Biochemist: Our target is acyl carrier protein, and the binder is an antibody Fv.

Target sequence: MVFERIRTIISTQLNIPEAHMEIDTSFVSELNADSLDIFQIVMALEEEFEIEIPEEYISKIDTIRDAVTYIKIHLGIIEE

Starting design: VH: QITLKESGPTLVKPTQTLTLTCTVSGFSLTVYQDHWIRQPPGKALEWLGVISHLGETGYNAAFMSRLTITKDNSKNQVVLTMNNMDPVDTATYYCARIGYIILFLEYWGQGTLVTVSS VL: DIQMTQSPSSLSASVGDRVTITCKASQDIYKYLAWYQQKPGKAPKLLIYDASIRATGVPDRFSGSGYGTDFTFTISSLQPEDIATYFCQQNYDLPWTFGQGTKLEIK

Backbone model:
């Protein structure tokens, strides 16, 4: 599942337990991620999923759901 | 200029296999996915499937048993193959791409009408 | 699959009228909804994405709103060139699904 993979990456980058994250969780307001944190998370996502995330789209990402939606659509992933 | 253009036969007999080619320009298939969507006359659009920049495919379950999407990055071509065509498959077939910043279909081909009849 | 139900199926209005079309999703799709315009024999044109953001070059008279399951598309002052079919699309999850469309005609 894409959400669980992304959650694990975020947990590793921010040193926050996965249990504290839901799909609606905000990177900035709820996880206190700063600009460097977000950049490092995006680089880890790009590596894990073998994609490029345009800088302009990074500024649109607010919640974990935004990242999940981007990756699922970009990779054509269909989940049950 | 980003362009997509569908080409292939406009008339197919029942049980035959449809093959359509989407030729793209102004972007690389190694960077962007390509989607196939169809529209039966007077009816809603139906998403058929996608091929990612990595060559991974996702298919609509309603069509996946008879649908194949392949590509050739060097030729800028994506190929749709649909087996066992039936008159209900009569539709305009489009290939399309998402936008640079947005995840909605911003660039569409002109579409090609495929009629399935005896 | 997420079902998109659009209303009305057809609509007749005069130039200058305010036009409203609605779209309902069978489950929460948050903001992940687009509106398209399609003229006969032409490919769809993206007008609105993320429920409310106009695509580049789209006139100000076109707007969208909504979140969750209920969405609205509005043309503030109908122009002759706006005769088309309009439809919504969710892009929250694959397979992408589309509303059946609203055919807009001028009285």
């Amino acid at each position: 599942m894409v959400f669980e993979r992304i959650r694990t990456i975020i947990s590793t980058q921010l040193n926050i337990p996965e249990a504290h994250m839901e799909i609606d969780t905000s990177f900035v307001s709820e996880l206190n991620a700063d600009s460097l944190d977000i950049f490092q998370i995006v680089m880890a996502l790009e590596e894990e999923f073998e994609i490029e995330i345009p800088e302009e789209y990074i500024s649109k990402i607010d919640t974990i759901r935004d990242a999940v939606t981007y990756i699922k659509i970009h990779l054509g992933i269909i989940e049950e | 200029q980003i362009t997509l253009k569908e080409s292939g036969p406009t008339l197919v007999k029942p049980t035959q296999t449809l093959t359509l080619t989407c030729t793209v320009s102004g972007f690389s298939l190694t960077v962007y996915q390509d989607h196939w969507i169809r529209q039966p006359p007077g009816k809603a659009l139906e998403w058929l499937g996608v091929i990612s920049h990595l060559g991974e495919t996702g298919y609509n379950a309603a069509f996946m048993s008879r649908l194949t999407i392949t590509k050739d990055n060097s030729k800028n071509q994506v190929v749709l193959t649909m087996n066992n065509m039936d008159p209900v498959d009569t539709a305009t077939y489009y290939c399309a791409r998402i936008g640079y910043i947005i995840l909605f279909l911003e660039y569409w081909g002109q579409g090609t009408l495929v009629t399935v009849s005896s | 699959d997420i079902q998109m139900t659009q209303s009305p199926s057809s609509l007749s209005a005069s130039v200058g009228d305010r036009v409203t079309i609605t779209c309902k999703a069978s489950q929460d799709i948050y903001k992940y909804l687009a509106w398209y315009q399609q003229k006969p024999g032409k490919a769809p044109k993206l007008l609105i994405y993320d429920a409310s953001i106009r695509a580049t070059g789209v006139p100000d008279r076109f707007s969208g709103s909504g979140y969750g399951t209920d969405f609205t598309f509005t043309i503030s002052s109908l122009q002759p060139e706006d005769i088309a079919t309009y439809f919504c699309q969710q892009n929250y999850d694959l397979p992408w699904t589309f509303g059946q469309g609203t055919k807009l005609e001028i009285k």

How does the antibody sit?

Structural biologist: With each chain numbered sequentially, heavy-chain Ile101 and Leu103 rest against helical target residues around Tyr57, while heavy-chain His53 hydrogen-bonds to the backbone of target Glu50. Both chains meet the target's stretch from Ile73 to Ile78. Light-chain Lys31, Asp50 and Asp93 form salt bridges with target Asp66, Lys60 and Lys72, respectively. All structures and outcomes here come from computed predictions, not from measurements.

Biochemist: What happens with heavy-chain V50N and S52F plus light-chain Y92E?

Structural biologist: The predicted effect is negative, so the starting design remains the incumbent, our best so far. Heavy-chain Phe52 reaches target Gly76 as well as Leu75, but heavy-chain Asn50 loses valine's contact with Gly76, and light-chain Glu92 only grazes target Arg65. Hydrogen bonds appear elsewhere, yet heavy-chain Trp47 and His53 lose their contacts, which may outweigh the gains.

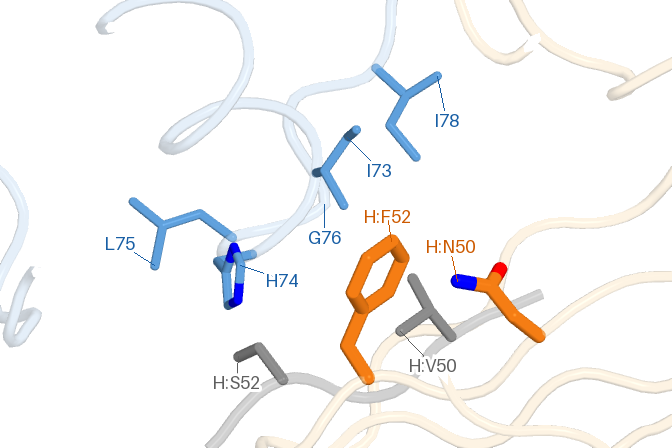
Heavy-chain S52F and V50N near target Leu75 and Gly76, with old side chains gray, new ones orange and target residues blue. Dashes in these pictures mark polar contacts in a single prediction; only those that persist from model to model count as bonds in the text.

Biochemist: And heavy-chain I101D with light-chain Y30R?

Structural biologist: The modelled interaction gets weaker. Heavy-chain Asp101 gains a hydrogen bond from its backbone to target Lys60 but gives up isoleucine's packing against Tyr57. Light-chain Arg30 pairs with target Asp24, yet puts positive charge beside Arg65, where tyrosine packed. Lost nonpolar contact and repulsion could both contribute.

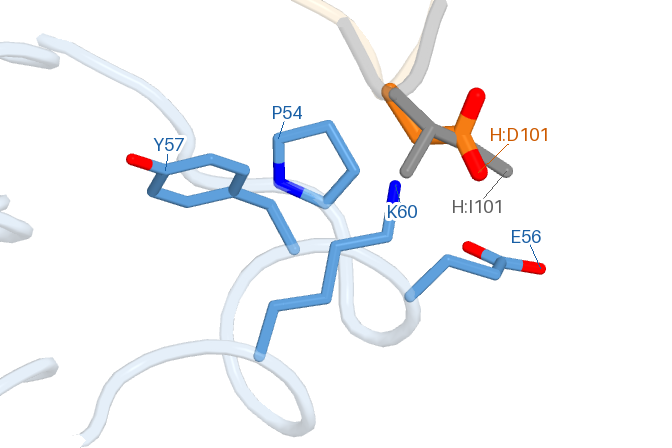
Heavy-chain I101D beside target Glu56, Tyr57 and Lys60.

Biochemist: What about light-chain K31N, D50Y and L94V?

Structural biologist: The predicted effect is strongly negative. No reliable pose emerges, so I can only reason from the old contacts. These mutations remove the charges paired with target Asp66 and Lys60, and shorten the side chain lying against target Ile73, Gly76 and Ile78.

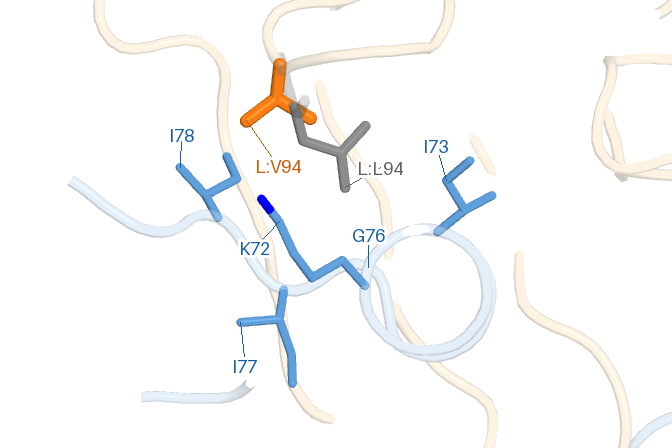
Light-chain L94V with target Ile73, Gly76 and Ile78.

Biochemist: How do light-chain Y32T and L94Y fare?

Structural biologist: The modelled interaction gets stronger, and this variant becomes the incumbent. Light-chain Tyr94 keeps leucine's contacts, reaches target Ile77 and hydrogen-bonds to the backbone of Ile73. Its ring and hydroxyl plausibly suit a site offering both nonpolar surface and exposed backbone. Light-chain Thr32 loses tyrosine's contacts with target Arg65, Asp66 and Thr69, and the light-chain Lys31 salt bridge goes too. Neither mutation is tested alone.

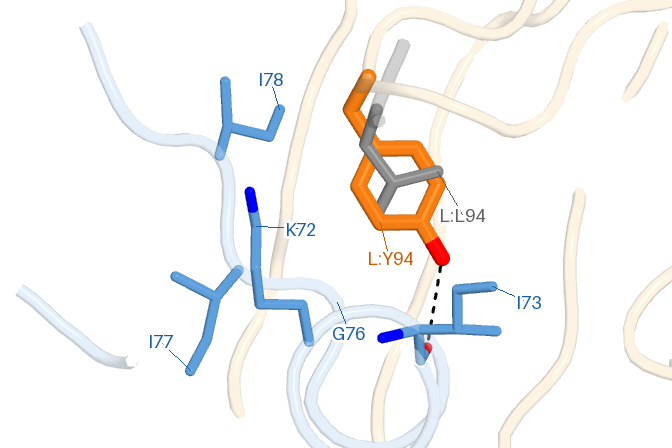
Light-chain L94Y among target Ile73, Gly76, Ile77 and Ile78.

Biochemist: From there, what do heavy-chain L54K and L103P with light-chain Y94Q do?

Structural biologist: They make the modelled interaction much weaker. Heavy-chain Lys54 adds a salt bridge to target Glu50, but heavy-chain Pro103 no longer reaches target Tyr70. Light-chain Gln94 bonds to the backbone of target Gly76 instead of Ile73 and loses all the ring's packing. The new polar contacts apparently cannot replace that nonpolar coverage.

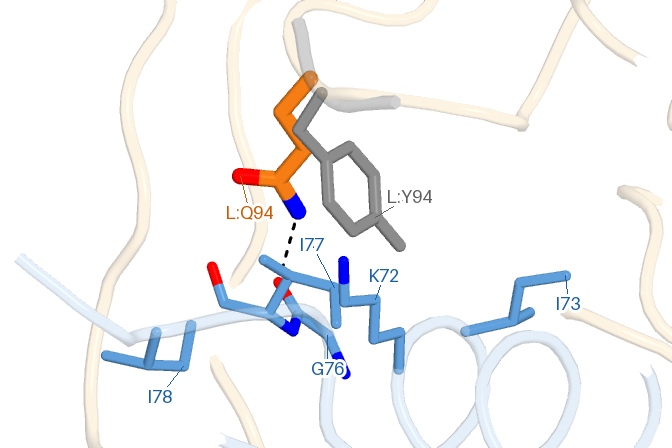
Light-chain Y94Q near target Ile73, Gly76 and Ile78.

Biochemist: And heavy-chain H53F alone?

Structural biologist: Its predicted effect is negative. Phenylalanine keeps contact with target Ile51 and adds His74 and Leu75, but cannot make histidine's hydrogen bond to the Glu50 backbone. Heavy-chain Val50 and Leu54 also lose their packing. I infer that the polar ring helps seat this loop.

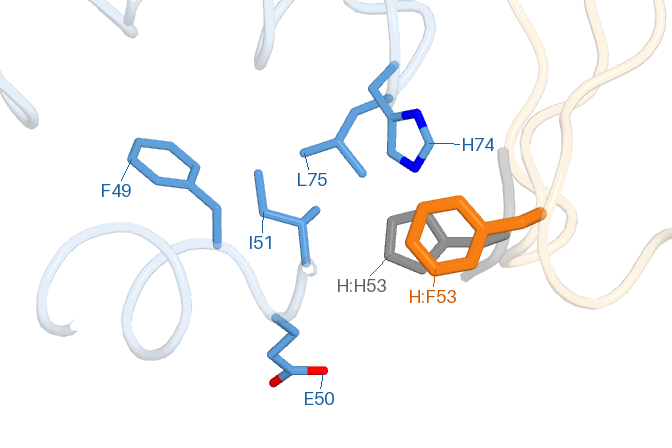
Heavy-chain H53F with target Glu50, Ile51, His74 and Leu75.

Biochemist: What about heavy-chain L103I with light-chain Y49D?

Structural biologist: The modelled interaction becomes far weaker. Heavy-chain Ile103 keeps target Tyr70 and Ile73 but loses Tyr57, and heavy-chain residues 52 to 54 shed packing contacts. Branching closer to the backbone may fit poorly here. Light-chain residue 49 only brushes target Lys60 either way, so its contacts explain little.

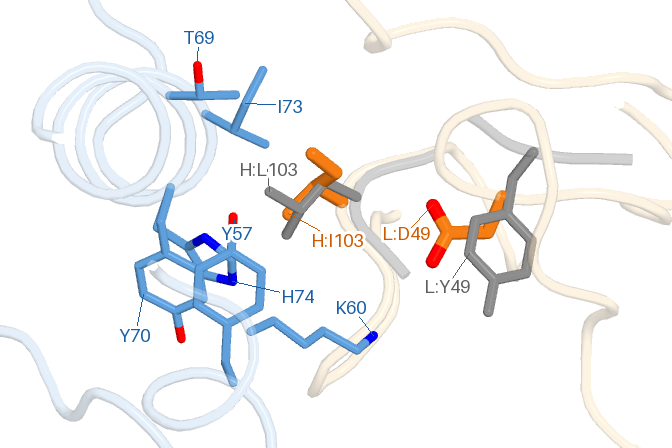
Heavy-chain L103I and light-chain Y49D near target Tyr57, Lys60 and Tyr70.

Biochemist: How does heavy-chain Q33L do by itself?

Structural biologist: The predicted effect is positive, and the mutation joins the incumbent. Glutamine's hydrogen bond to the backbone of target Ile73 gives way to leucine packing against His74. Heavy-chain Gly58 gains a backbone-to-backbone hydrogen bond with target Gly76, although heavy-chain Ser52 and Ile98 lose contacts. Leucine may fit the histidine ring while letting the neighboring loop settle against the target.

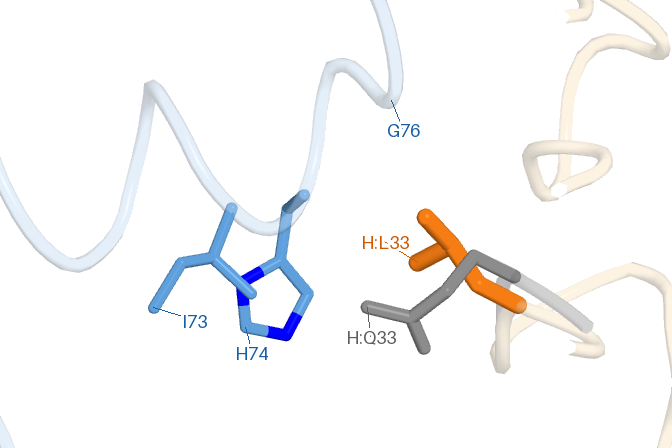
Heavy-chain Q33L beside target Ile73, His74 and Gly76.

Biochemist: Then heavy-chain L33I and L54M?

Structural biologist: Here the predicted effect is strongly negative. Heavy-chain Ile33 still meets target His74, but heavy-chain Met54 scarcely reaches target Glu50, and the heavy-chain Gly58 backbone bond disappears. Both mutations preserve hydrophobic character, suggesting that shape matters, though their effects cannot be separated.

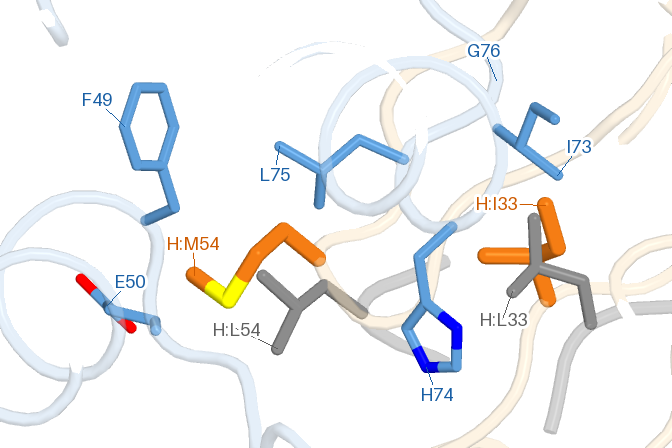
Heavy-chain L33I and L54M with target Glu50 and His74.

Biochemist: What comes of heavy-chain T57S, I98D and L103D?

Structural biologist: A much weaker modelled interaction, with no dependable pose. In the incumbent, heavy-chain Leu103 lies against target Tyr57, Tyr70 and Ile73, while the other two positions make only glancing contact. Two carboxylates near that largely nonpolar patch would probably be costly to strip of water.

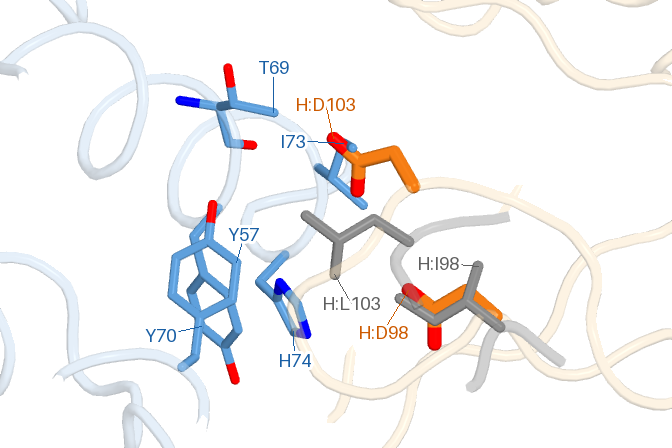
Heavy-chain L103D and I98D laid onto the incumbent's pose, near target Tyr57, Tyr70 and Ile73.

Biochemist: And light-chain N91S, D93T and Y94F?

Structural biologist: The predicted effect is again strongly negative, and the pose is too uncertain to describe. The mutations remove the charge paired with target Lys72 and the hydroxyl available to bond with the Ile73 backbone. Light-chain Asn91 had only skimmed target Ile73. The missing hydroxyl may matter, but this variant does not isolate it.

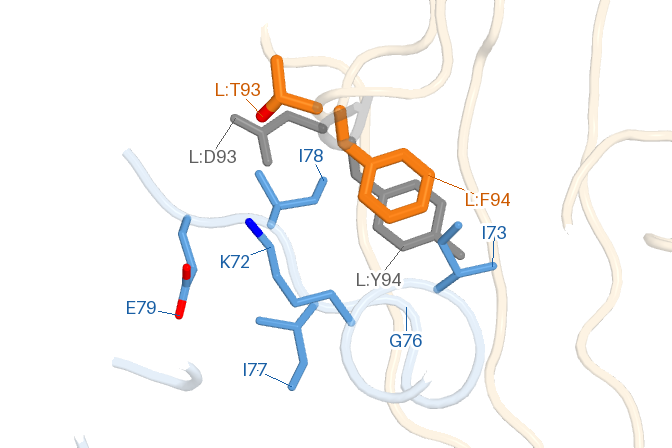
Light-chain Y94F and D93T near target Lys72, Ile73 and Ile78.

Biochemist: Suppose heavy-chain L33Q and H53F accompany light-chain Y30R?

Structural biologist: The modelled interaction gets far weaker. Heavy-chain Gln33 hardly contacts target His74, heavy-chain Phe53 lacks the bond to target Glu50, and the heavy-chain Gly58 bond is lost. Light-chain Arg30 again pairs with target Asp24 while sitting beside the like-charged Arg65. Both heavy-chain mutations go against preferences already seen singly.

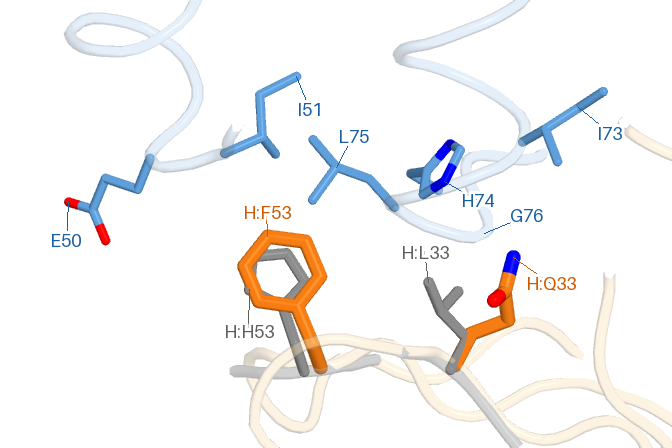
Heavy-chain H53F and L33Q with target Glu50, Ile51 and His74.

Biochemist: What about heavy-chain L54V and Y59F with light-chain Y94Q?

Structural biologist: That has a large negative predicted effect. The shorter heavy-chain Val54 loses target Glu50, while heavy-chain residue 59 stays marginal to target Ile78. Light-chain Gln94 retains only target Ile78, losing tyrosine's hydrogen bond and broader packing. The heavy-chain Gly58 bond and light-chain Asp93 salt bridge also vanish, so several losses probably add up.

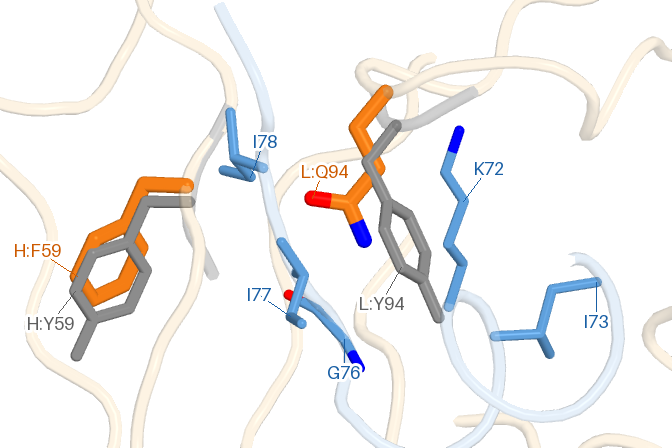
Light-chain Y94Q and heavy-chain Y59F around target Ile73, Gly76 and Ile78.

Biochemist: How about heavy-chain E56Q with light-chain T32Y and A55V?

Structural biologist: The modelled interaction gets stronger, and all three enter the incumbent. Heavy-chain Gln56 rests against target Ile77, which glutamate only grazed. Restored light-chain Tyr32 packs against target Arg65 and Thr69 and hydrogen-bonds to Asp66, where threonine made no lasting contact. The light-chain Lys31 salt bridge returns, though that of light-chain Asp93 goes. Light-chain residue 55 has no steady contact before or after. Both the restored ring and the removal of charge beside an isoleucine could help.

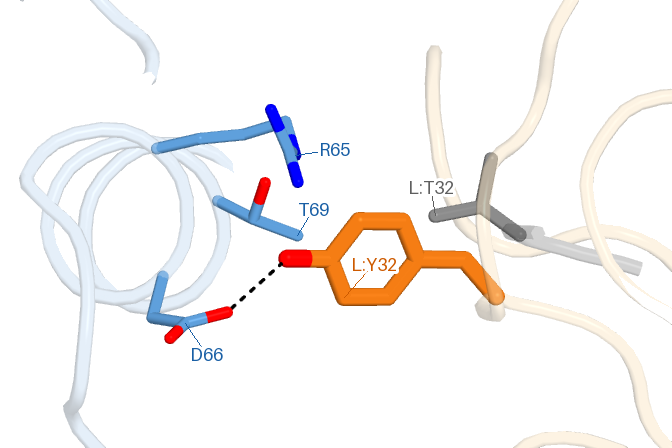
Light-chain T32Y beside target Arg65, Asp66 and Thr69.

Biochemist: What do heavy-chain G58A and Y100P do?

Structural biologist: Their predicted effect is negative. Heavy-chain Ala58 keeps the backbone bond and adds contact with target Ile77 and Ile78, while heavy-chain Trp47 loses its contact with the latter. Heavy-chain Pro100 gives up tyrosine's hydrogen bond to target Glu56 and most contact with Pro54. Proline might also constrain the loop unfavorably.

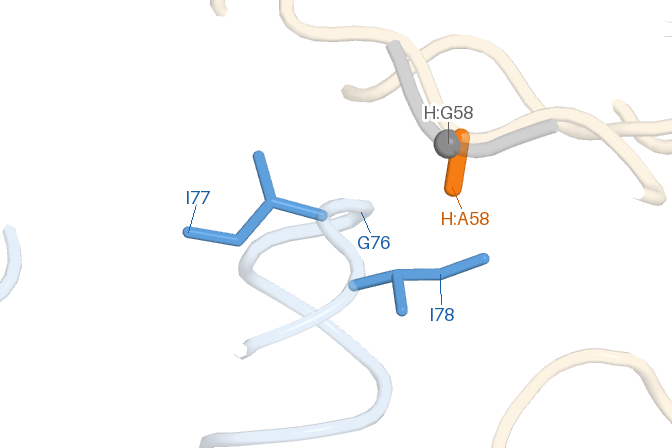
Heavy-chain G58A near target Gly76, Ile77 and Ile78.

Biochemist: And heavy-chain L33Q, H53F and Y100P together?

Structural biologist: The modelled interaction is much weaker. Heavy-chain Gln33 trades packing for hydrogen bonds to the backbone of target Ile73 and His74. Meanwhile, heavy-chain positions 53, 58 and 100 lose their bonds to target Glu50, Gly76 and Glu56, respectively. Glutamine's bonds seem insufficient to offset those losses.

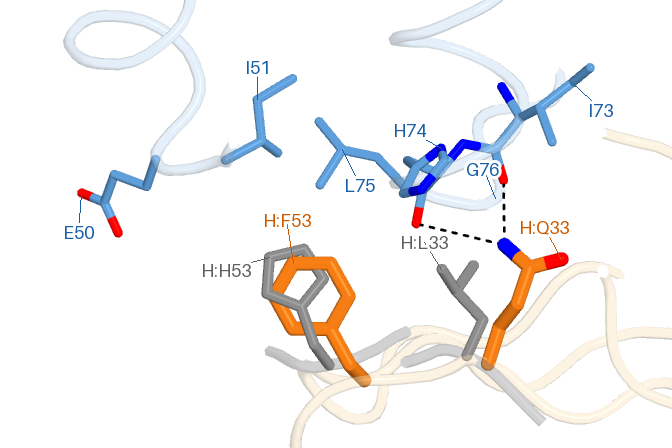
Heavy-chain H53F and L33Q near target Glu50, Ile73 and His74.

Biochemist: What happens with heavy-chain I98T and light-chain Y92K?

Structural biologist: The predicted effect is strongly negative, without a trustworthy pose. Light-chain Tyr92 had rested against target Arg65, so lysine there could bring repulsion. Heavy-chain Ile98 had only lightly touched target Ile73 and His74, leaving its role unclear.

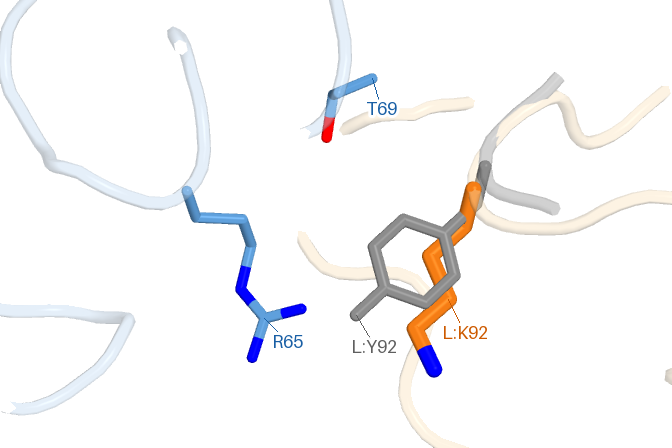
Light-chain Y92K with target Arg65 and Thr69.

Biochemist: Which design comes out best overall?

Structural biologist: The one carrying heavy-chain Q33L and E56Q and light-chain A55V and L94Y, with light-chain Tyr32 restored. Its modelled interaction is far stronger than the starting design's, and its interface is confidently predicted.

Final design: VH: QITLKESGPTLVKPTQTLTLTCTVSGFSLTVYLDHWIRQPPGKALEWLGVISHLGQTGYNAAFMSRLTITKDNSKNQVVLTMNNMDPVDTATYYCARIGYIILFLEYWGQGTLVTVSS VL: DIQMTQSPSSLSASVGDRVTITCKASQDIYKYLAWYQQKPGKAPKLLIYDASIRVTGVPDRFSGSGYGTDFTFTISSLQPEDIATYFCQQNYDYPWTFGQGTKLEIK

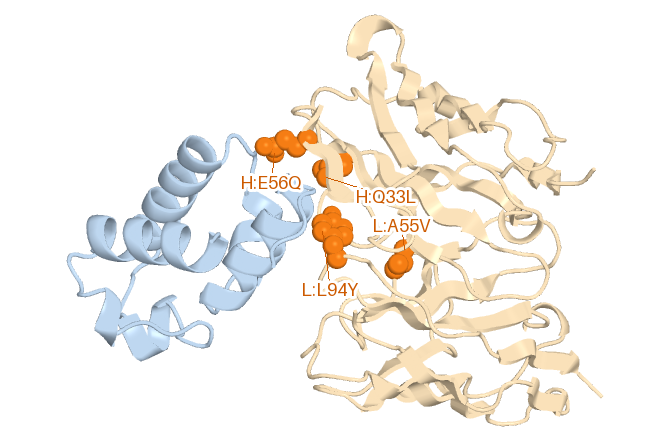
The whole final complex, with the target pale blue, the binder pale orange and side chains that differ from the start as orange spheres.

Biochemist: So what does this target want from a binder?

Structural biologist: The predictions favor well-fitted nonpolar packing combined with hydrogen bonds to the target's backbone. The clearest evidence, from single mutations, supports heavy-chain Leu33 against target His74 and heavy-chain His53 bonding to target Glu50.

Combined mutations point to light-chain Tyr94 along target Ile73 to Ile78, heavy-chain Leu103 against target Tyr57 and Tyr70, and heavy-chain Tyr100 and Ile101 around target Pro54 to Tyr57. The favored design also bonds the backbone of heavy-chain Gly58 to target Gly76, sets neutral heavy-chain Gln56 beside target Ile77, and meets target Arg65 and Asp66 with light-chain Tyr30, Lys31, Tyr32 and Tyr92.

The predictions disfavor variants with positive charge beside target Arg65, aspartate or proline at the tested positions from heavy-chain 98 to 103, or glutamine at light-chain 94. Even swapping leucine for isoleucine at heavy-chain 33 or 103 deserves caution, although all these warnings rest on mutations made in combination.